# Mutating an antibody Fv against an XRE family transcriptional regulator

The starting design is an antibody Fv that lies across helices and connecting loops of an XRE family transcriptional regulator from Pseudomonadota.

Target sequence: MKQMTDGKIAHITPADGNIFADLGVAADEAQQLKQQAEQEAAQLLNLKRQLMNEIAGWIDEHHLKQAEVARRLHISRPRVSDVVNQKTSKFTLDALVLMLARLGKPVTLQVG

Starting design: VH: QVQLQESGPGLVKPSETLSLTCTVSGFSGSFTYDHWVRQAPGKGLEWLGVIVDGEDPHYNTPFTSRLTISVDTSKNQFSLKLSSVTAADTAVYYCARKPIPSNDHWGQGTLVTVSS VL: EIVLTQSPDFQSVTPKEKVTITCRASQSVENDLHWYQQKPDQSPKLLIKHASTLVSGIPSRFSGSGSGTDFTLTINSLEAEDAATYYCQQDSDKILTFGQGTKLEIK

Predicted structure:
């Protein structure tokens, strides 16, 4: 449990036993928050990869060459390669949704 | 089933050009990433380069002046030429193809020895 | 150039034990880090893609974790057939690189 609305810290002064106990508790909470943030980032990457897989599957089903994909998606050839190789940091979710719309595959959402 | 097979001379003299061909069979798909990777005896894997969709080559930095990767689409082949070879270029050479959306496919590798 | 440094270079391991291999990148590769297994006289075989995605057909005792610069391949209960050399590989930029390899032997 973190009670960080105010304090701060407190005074991290050197060298008392309470400081060691406080530091131990803070380290445990910091580790838990790091793990949760990593899990949330992984969920976002999974969503992007699902959309990228749909684009790649459509490309493969229609036997398209890189240049044709670039024209249909209104993106450069390097960006086509980035989609196919799942370079998730190169795209936002909205860019991927728009690309699928341009291929005639509109995206709908379900929130669990 | 997709199969890749490297072919070419197993012995090359120093200063000459190493030339290998990868023949692909059983592949039926969209555009591809065609790679060459080598492994000196007892050493690790070294990526040489890729050609994307038969048109767009990218080479590892030490090889940019010596390496050419090309494609013959009509024969379903891609090739490697490495010029000005030395004994340091002795290795097992692998070809690999990464089709979308599948995983990659690798050849069995072929040993090329550079020796007088 | 993105350099991948594996640790350890070599490990002798008792069957059924947990094995951990690390890979550290010289700069962030996000999750564009993959793991290969290579047995003697064989081509490399992809085990894990994008840091943590197990390839179809690979035993579930293999797993991967990490992002950014620090990555781990884990074999939770080592089998005799897992004796091999393992490589991490990144494709975050145009120039692909492999780690130097980690050789596993069975005690």
């Amino acid at each position: 449990m973190k009670q960080m609305t105010d304090g701060k810290i407190a005074h991290i002064t050197p060298a008392d036993g309470n400081i060691f106990a406080d530091l131990g508790v803070a380290a445990d909470e910091a580790q838990q928050l790091k793990q949760q943030a990593e899990q949330e980032a992984a969920q976002l990457l999974n969503l992007k990869r699902q959309l990228m897989n749909e684009i790649a599957g459509w490309i493969d089903e229609h036997h398209l060459k890189q240049a044709e994909v670039a024209r249909r998606l209104h993106i450069s050839r390097p960006r086509v390669s980035d989609v196919v190789n799942q370079k998730t940091s190169k795209f936002t979710l909205d860019a991927l949704v728009l690309m699928l719309a341009r291929l005639g595959k509109p995206v709908t959402l379900q929130v669990g | 089933q997709v199969q890749l097979q490297e072919s070419g001379p197993g012995l090359v003299k120093p200063s000459e050009t190493l030339s290998l061909t990868c023949t692909v069979s059983g592949f039926s798909g969209s555009f591809t990433y065609d790679h060459w990777v080598r492994q000196a005896p007892g050493k690790g894997l070294e990526w040489l380069g890729v050609i994307v969709d038969g048109e767009d080559p990218h080479y590892n930095t030490p090889f940019t002046s010596r390496l050419t990767i090309s494609v013959d689409t009509s024969k379903n082949q891609f090739s490697l030429k490495l010029s000005s070879v030395t004994a340091a270029d002795t290795a097992v050479y692998y070809c690999a193809r990464k089709p979308i959306p599948s995983n990659d496919h690798w050849g069995q590798g072929t040993l090329v020895t550079v020796s007088s | 150039e993105i350099v991948l440094t594996q640790s350890p270079d070599f490990q002798s391991v008792t069957p059924k034990e947990k094995v951990t291999i690390t890979c550290r990148a010289s700069q962030s590769v996000e999750n564009d880090l993959h793991w290969y297994q290579q047995k003697p006289d064989q081509s490399p075989k992809l085990l894990i893609k994008h840091a943590s995605t197990l390839v179809s057909g690979i035993p579930s005792r293999f797993s991967g974790s990490g992002s950014g610069t620090d990555f781990t391949l884990t074999i939770n209960s080592l089998e005799a057939e897992d004796a091999a050399t393992y490589y991490c590989q990144q494709d975050s930029d145009k120039i692909l690189t492999f780690g130097q390899g980690t050789k596993l032997e069975i005690k």

Residues are numbered sequentially along each chain. Heavy-chain S30, F31, Y33 and I100 cover a patch around target I59 and V84, while heavy-chain D53 and E55 form salt bridges with target K65 and R77, respectively. The light chain meets target L45, R49, Q86, K87 and S89.

Every structure and binding effect here is computed, not measured. Each mutant is made from and compared with the best design so far, called the parent.

## Heavy-chain S30L

With heavy-chain S30L in CDR-H1, predicted binding is essentially unchanged. Serine touches target I59 and hydrogen-bonds with D60 and L64, whereas leucine rests against target Q66 in a shifted pose. New contacts from heavy-chain F31 may offset the losses. The parent stays.

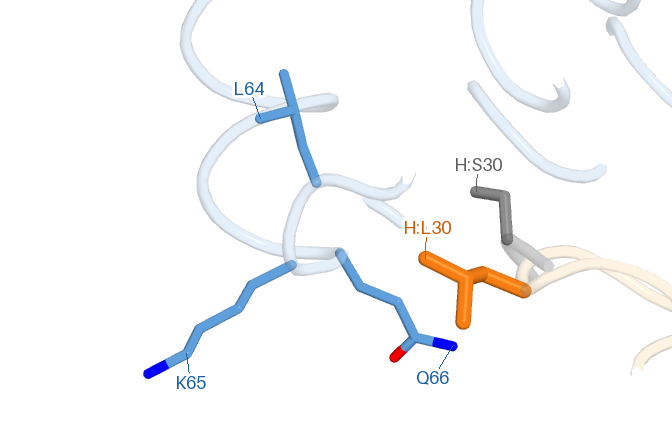
Heavy-chain S30L near target L64, K65 and Q66, with the old binder overlaid on the new pose (old side chain gray, new orange, target residues blue). Throughout, dashed lines are the polar contacts of just the one model drawn; some don't hold up in repeat predictions, and the text doesn't count them.

## Heavy-chain E55Y

Heavy-chain E55Y in CDR-H2 is expected to reduce affinity sharply. Glutamate pairs with target R77, a salt bridge that neutral tyrosine cannot make. That loss is a plausible cause, although the mutant cannot be placed reliably on the target. Glutamate is retained.

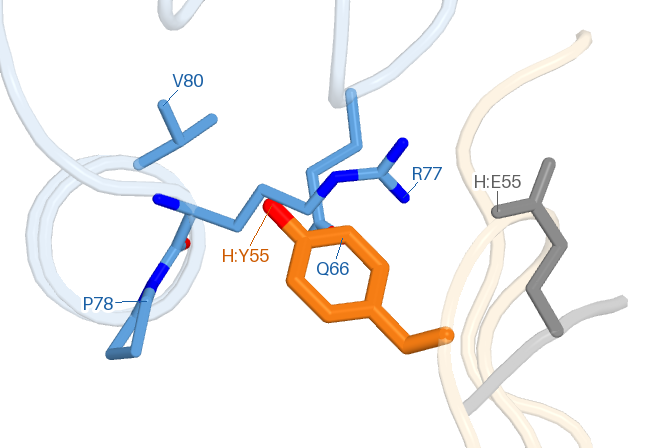
Heavy-chain E55Y overlaid on the parent's pose, near target Q66, R77, P78 and V80.

## Light-chain D32Q

Predicted binding falls steeply with light-chain D32Q in CDR-L1, so aspartate stays. It only grazes target R49, Q86 and K87, and the mutant's position is uncertain. These faint contacts do not explain the loss; perhaps the longer side chain fits poorly.

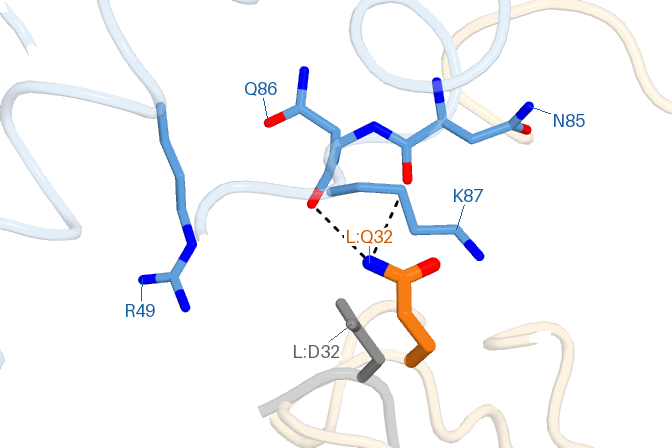
Light-chain D32Q beside target R49, N85, Q86 and K87.

## Heavy-chain F31Q

The CDR-H1 mutation heavy-chain F31Q greatly reduces predicted binding and is dropped. Phenylalanine lies against target K65, Q66, V80 and V84. No dependable pose emerges for the mutant, but a polar amide probably covers these valines less well than a hydrophobic ring.

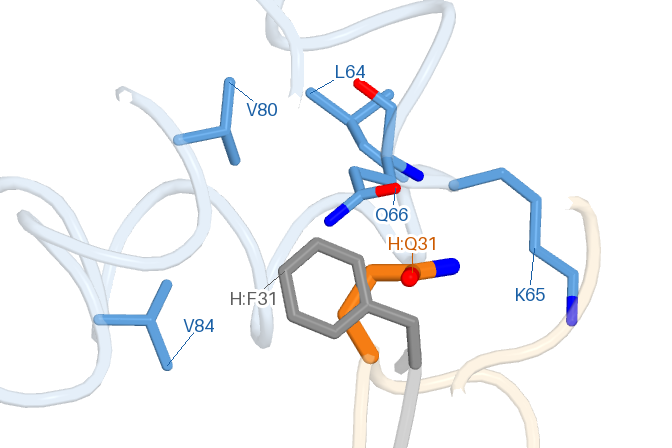
Heavy-chain F31Q overlaid on the parent's pose, near target K65, Q66, V80 and V84.

## Heavy-chain K98S

For heavy-chain K98S in CDR-H3, expected affinity is much lower. Lysine donates a hydrogen bond to target N85, which serine may be too short to reach, though the mutant's placement is unresolved. The parent keeps lysine.

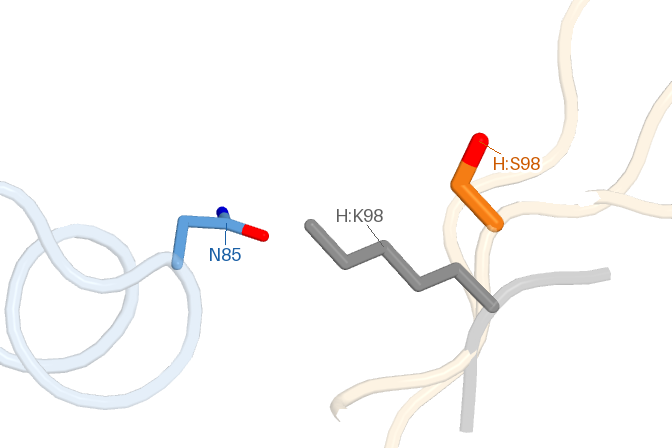
Heavy-chain K98S beside target N85.

## Light-chain N31E

Light-chain N31E in CDR-L1 improves predicted binding, and this mutant becomes the parent. Both residues touch target L45, but target R49 loses its hydrogen bonds to this position and to light-chain H50. Heavy-chain D53 gains contact with target K65. The contacts do not readily explain the gain; longer-range attraction between glutamate and target R49 is one possibility.

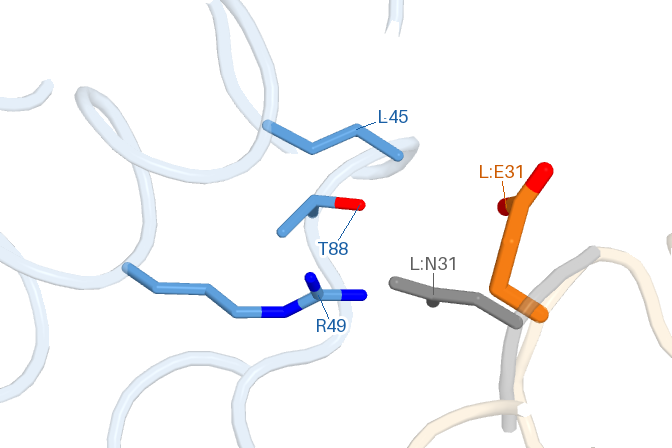
Light-chain N31E near target L45, R49 and T88.

## Light-chain T53Y

Expected affinity holds level with light-chain T53Y in CDR-L2. Threonine scarcely reaches target R49, while tyrosine leans on it and hydrogen-bonds to target N46. Heavy-chain S30 loses contact with target I59, possibly cancelling any benefit. The mutation is not kept.

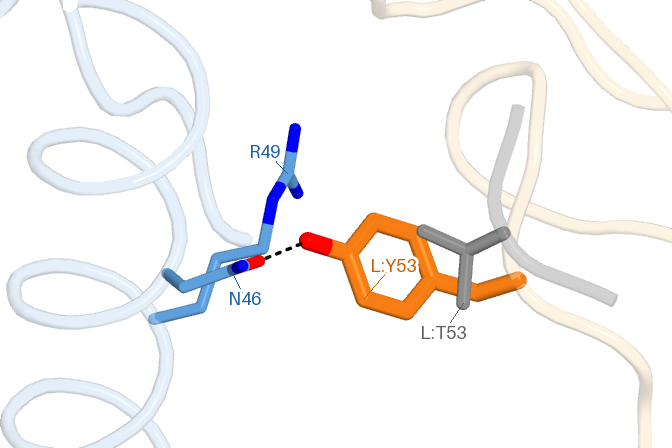
Light-chain T53Y beside target N46 and R49.

## Heavy-chain Y33S

With heavy-chain Y33S in CDR-H1, predicted binding is greatly reduced. Tyrosine covers target V84 and hydrogen-bonds to S81 and N85; serine makes no lasting contact. The salt bridge from heavy-chain D53 to target K65 also disappears, suggesting that the ring helps seat the neighbouring loop. Tyrosine stays.

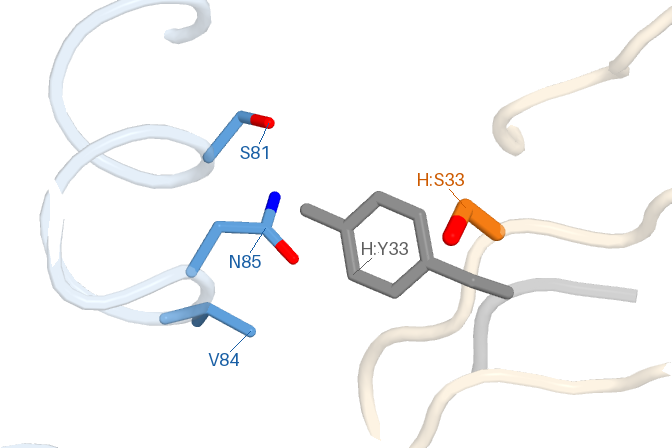
Heavy-chain Y33S near target S81, V84 and N85.

## Heavy-chain D53S

Heavy-chain D53S in CDR-H2 is expected to reduce affinity severely and is discarded. Aspartate forms a salt bridge with target K65 and accepts a hydrogen bond from the Q66 backbone. Serine holds neither, probably because it lacks both charge and reach.

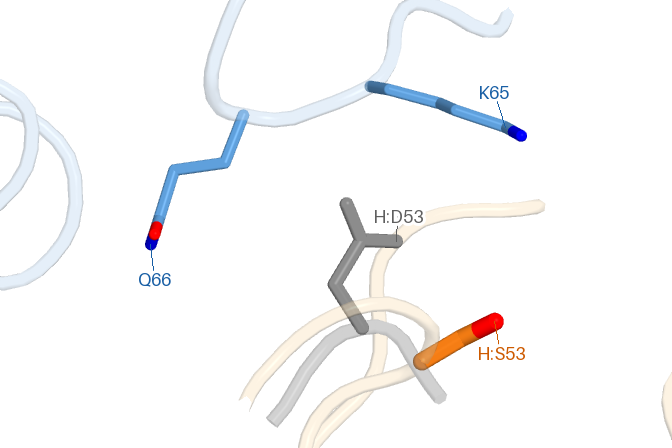
Heavy-chain D53S beside target K65 and Q66.

## Heavy-chain P101T

Predicted binding is improved by heavy-chain P101T in CDR-H3, which is carried forward. Proline touches only target D60. Threonine keeps that contact, adds a hydrogen bond to it and reaches target A56, while heavy-chain I100 also meets target D60. Replacing the rigid proline may let the loop settle against this helix.

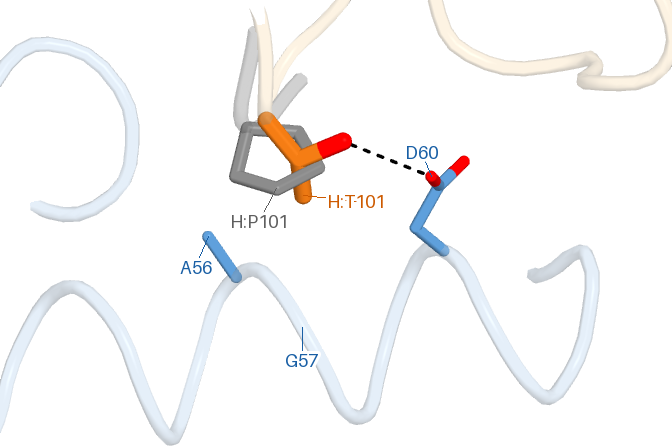
Heavy-chain P101T near target A56, G57 and D60.

## Light-chain H50Y

Light-chain H50Y in CDR-L2 lowers expected affinity, so histidine remains. Both rings rest against target Q86, and tyrosine adds a hydrogen bond to the target N85 backbone. The contacts leave the decline unexplained: an extra hydrogen bond does not guarantee a gain.

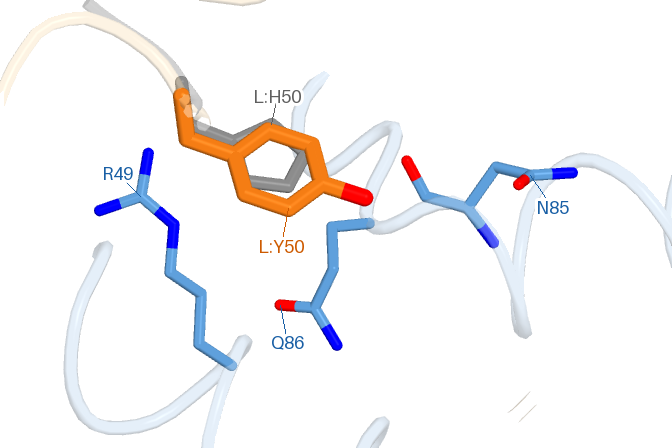
Light-chain H50Y beside target R49, N85 and Q86.

## Light-chain D32S

The CDR-L1 mutation light-chain D32S leaves predicted binding about the same and is not adopted. In the current parent, aspartate forms a salt bridge with target K87, which serine merely brushes. The charge thus appears dispensable. Glutamine's earlier cost may reflect its size, although that mutant has a different parent.

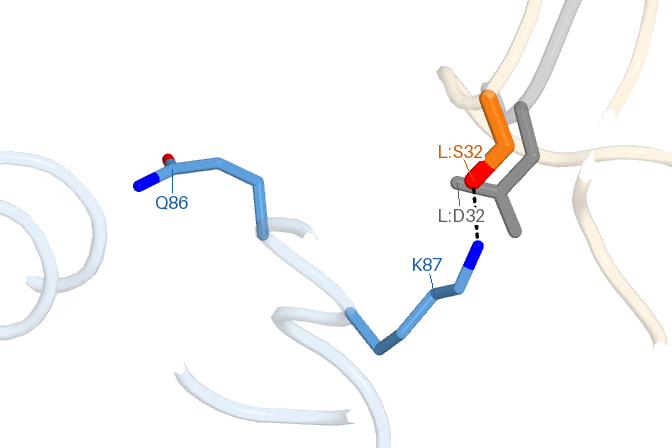
Light-chain D32S near target Q86 and K87.

## Light-chain E30Y and T53L

Together, light-chain E30Y in CDR-L1 and T53L in CDR-L2 are expected to enhance affinity, and both enter the parent. Tyrosine lies against target S89, replacing glutamate's hydrogen bond. Leucine meets target R49, where threonine has no stable contact. Added nonpolar contact may help, since even arginine offers a hydrocarbon stem, but neither mutation can be credited alone.

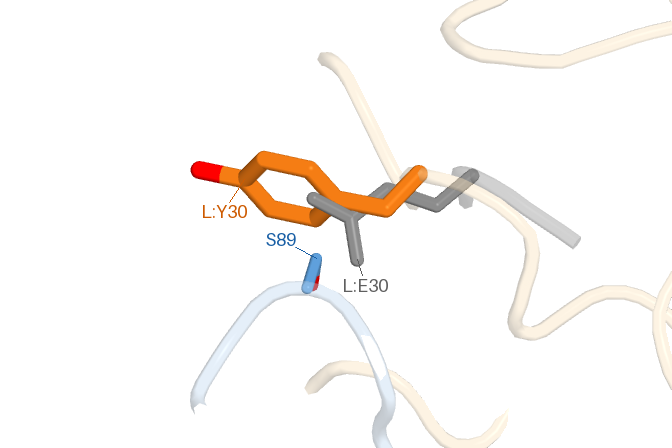
Light-chain E30Y beside target S89.

## Heavy-chain Y33Q and light-chain Y30F

Combining heavy-chain Y33Q with light-chain Y30F reduces predicted binding, and neither is kept. In CDR-L1, phenylalanine preserves the contact with target S89. In CDR-H1, glutamine hydrogen-bonds to target N85 but gives up tyrosine's contacts with Q66, S81 and V84. Losing the heavy-chain ring is the likelier cause, though the pairing prevents a firm assignment.

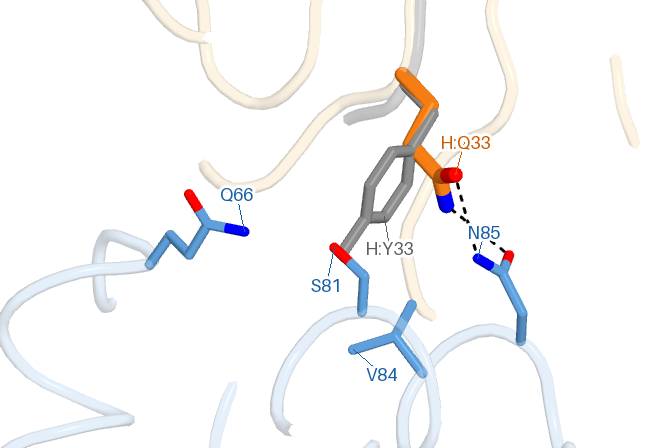
Heavy-chain Y33Q near target Q66, S81, V84 and N85.

## Heavy-chain Y33F and I100V

Expected affinity barely moves with heavy-chain Y33F and I100V, so the parent stands. Phenylalanine loses the hydrogen bonds to target Q66 and S81 but covers S81, V84 and N85. In CDR-H3, the smaller valine retains target A56, I59 and V84 while losing D60. The result suggests that tyrosine's ring matters more than its hydroxyl.

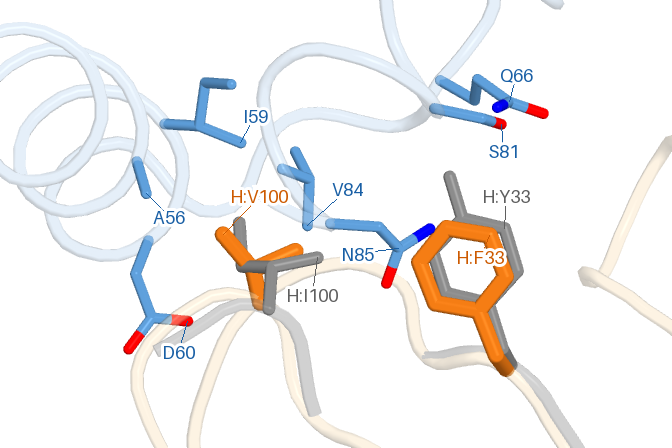
Heavy-chain Y33F and I100V among target A56, I59, D60, Q66, S81, V84 and N85.

## Heavy-chain S30T

Heavy-chain S30T in CDR-H1 has little effect on predicted binding and is set aside. Serine now touches target I59 and H63 and hydrogen-bonds to D60; the branched threonine only skims target H63 and L64. Serine's contacts seem to bring little net benefit.

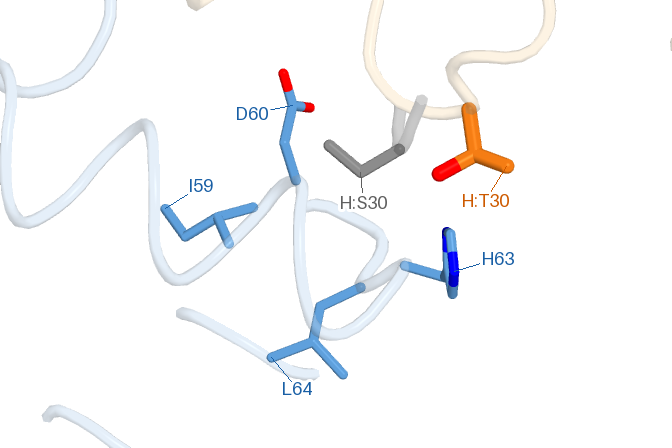
Heavy-chain S30T near target I59, D60, H63 and L64.

## Heavy-chain Y33F and T101K

With heavy-chain Y33F and T101K, predicted binding is effectively unchanged, and the parent remains. Phenylalanine again covers target S81, V84 and N85. Lysine lacks threonine's hydrogen bond to target D60 but lies along A56, G57 and D60. Contact with this helix may count for more than that particular bond.

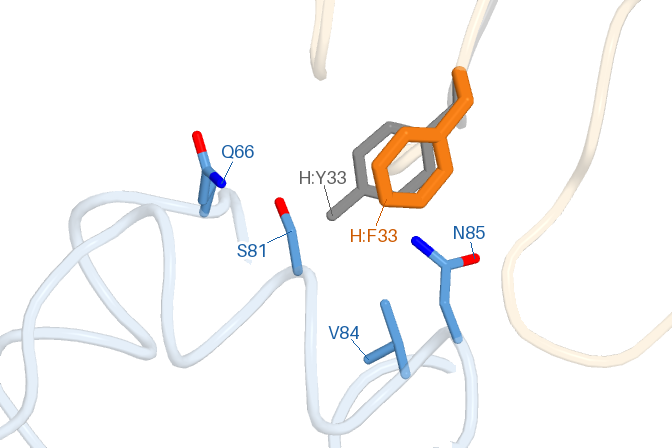
Heavy-chain Y33F beside target Q66, S81, V84 and N85.

## Heavy-chain S30N

Heavy-chain S30N gives about the same expected affinity and is not retained. Asparagine gives up serine's contacts with target I59 and D60, stays against H63 and hydrogen-bonds to its backbone. This CDR-H1 position appears to accept several arrangements.

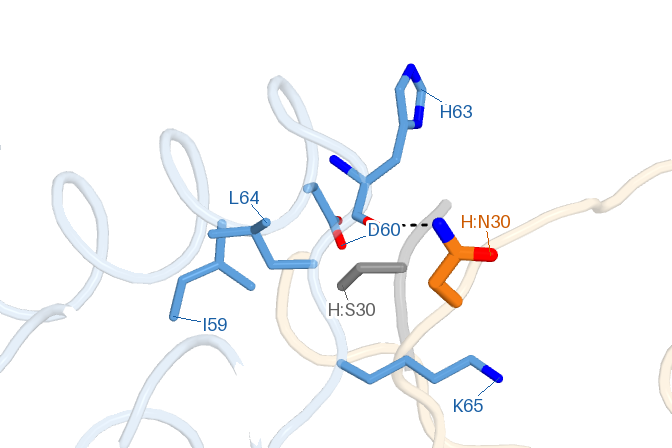
Heavy-chain S30N near target I59, D60, H63, L64 and K65.

## The final design and what the target favors

The best design carries heavy-chain P101T and light-chain E30Y, N31E and T53L. Its interface is modelled with confidence, and predicted binding is greatly improved over the start.

Final design: VH: QVQLQESGPGLVKPSETLSLTCTVSGFSGSFTYDHWVRQAPGKGLEWLGVIVDGEDPHYNTPFTSRLTISVDTSKNQFSLKLSSVTAADTAVYYCARKPITSNDHWGQGTLVTVSS VL: EIVLTQSPDFQSVTPKEKVTITCRASQSVYEDLHWYQQKPDQSPKLLIKHASLLVSGIPSRFSGSGSGTDFTLTINSLEAEDAATYYCQQDSDKILTFGQGTKLEIK

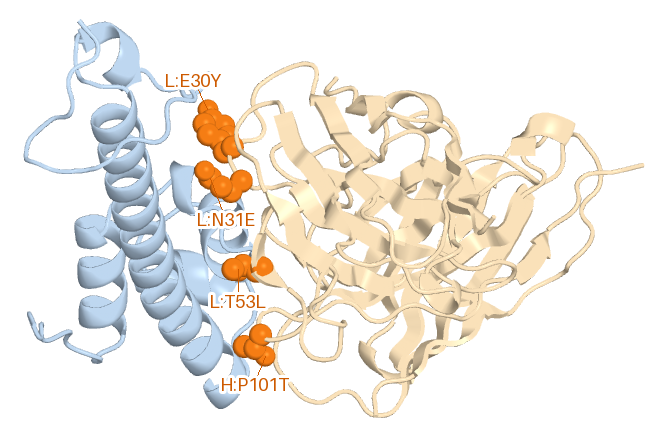
The final complex, with the target pale blue, the binder pale orange and side chains that differ from the start as orange spheres.

The predictions favor an aromatic heavy-chain core flanked by acids. Heavy-chain F31 lies against target I59, K65 and Q66, and a tyrosine or phenylalanine at heavy-chain 33 covers target S81 and V84. Heavy-chain D53 and E55 complement target K65 and R77. Along the helix bearing target A56 and D60, an aliphatic residue suits heavy-chain 100, and threonine is preferred to proline at heavy-chain 101. Heavy-chain 30 is permissive.

On the light chain, the predictions favor Y30 and L53 together, facing target S89 and R49. They also favor light-chain E31 and heavy-chain K98, although neither keeps a steady target contact in the final model.

The changes to avoid, by these predictions, are replacing the heavy-chain rings with nonaromatic polar residues, removing the CDR-H2 acids, shortening heavy-chain K98 to serine, and placing glutamine at light-chain 32 or tyrosine at light-chain 50.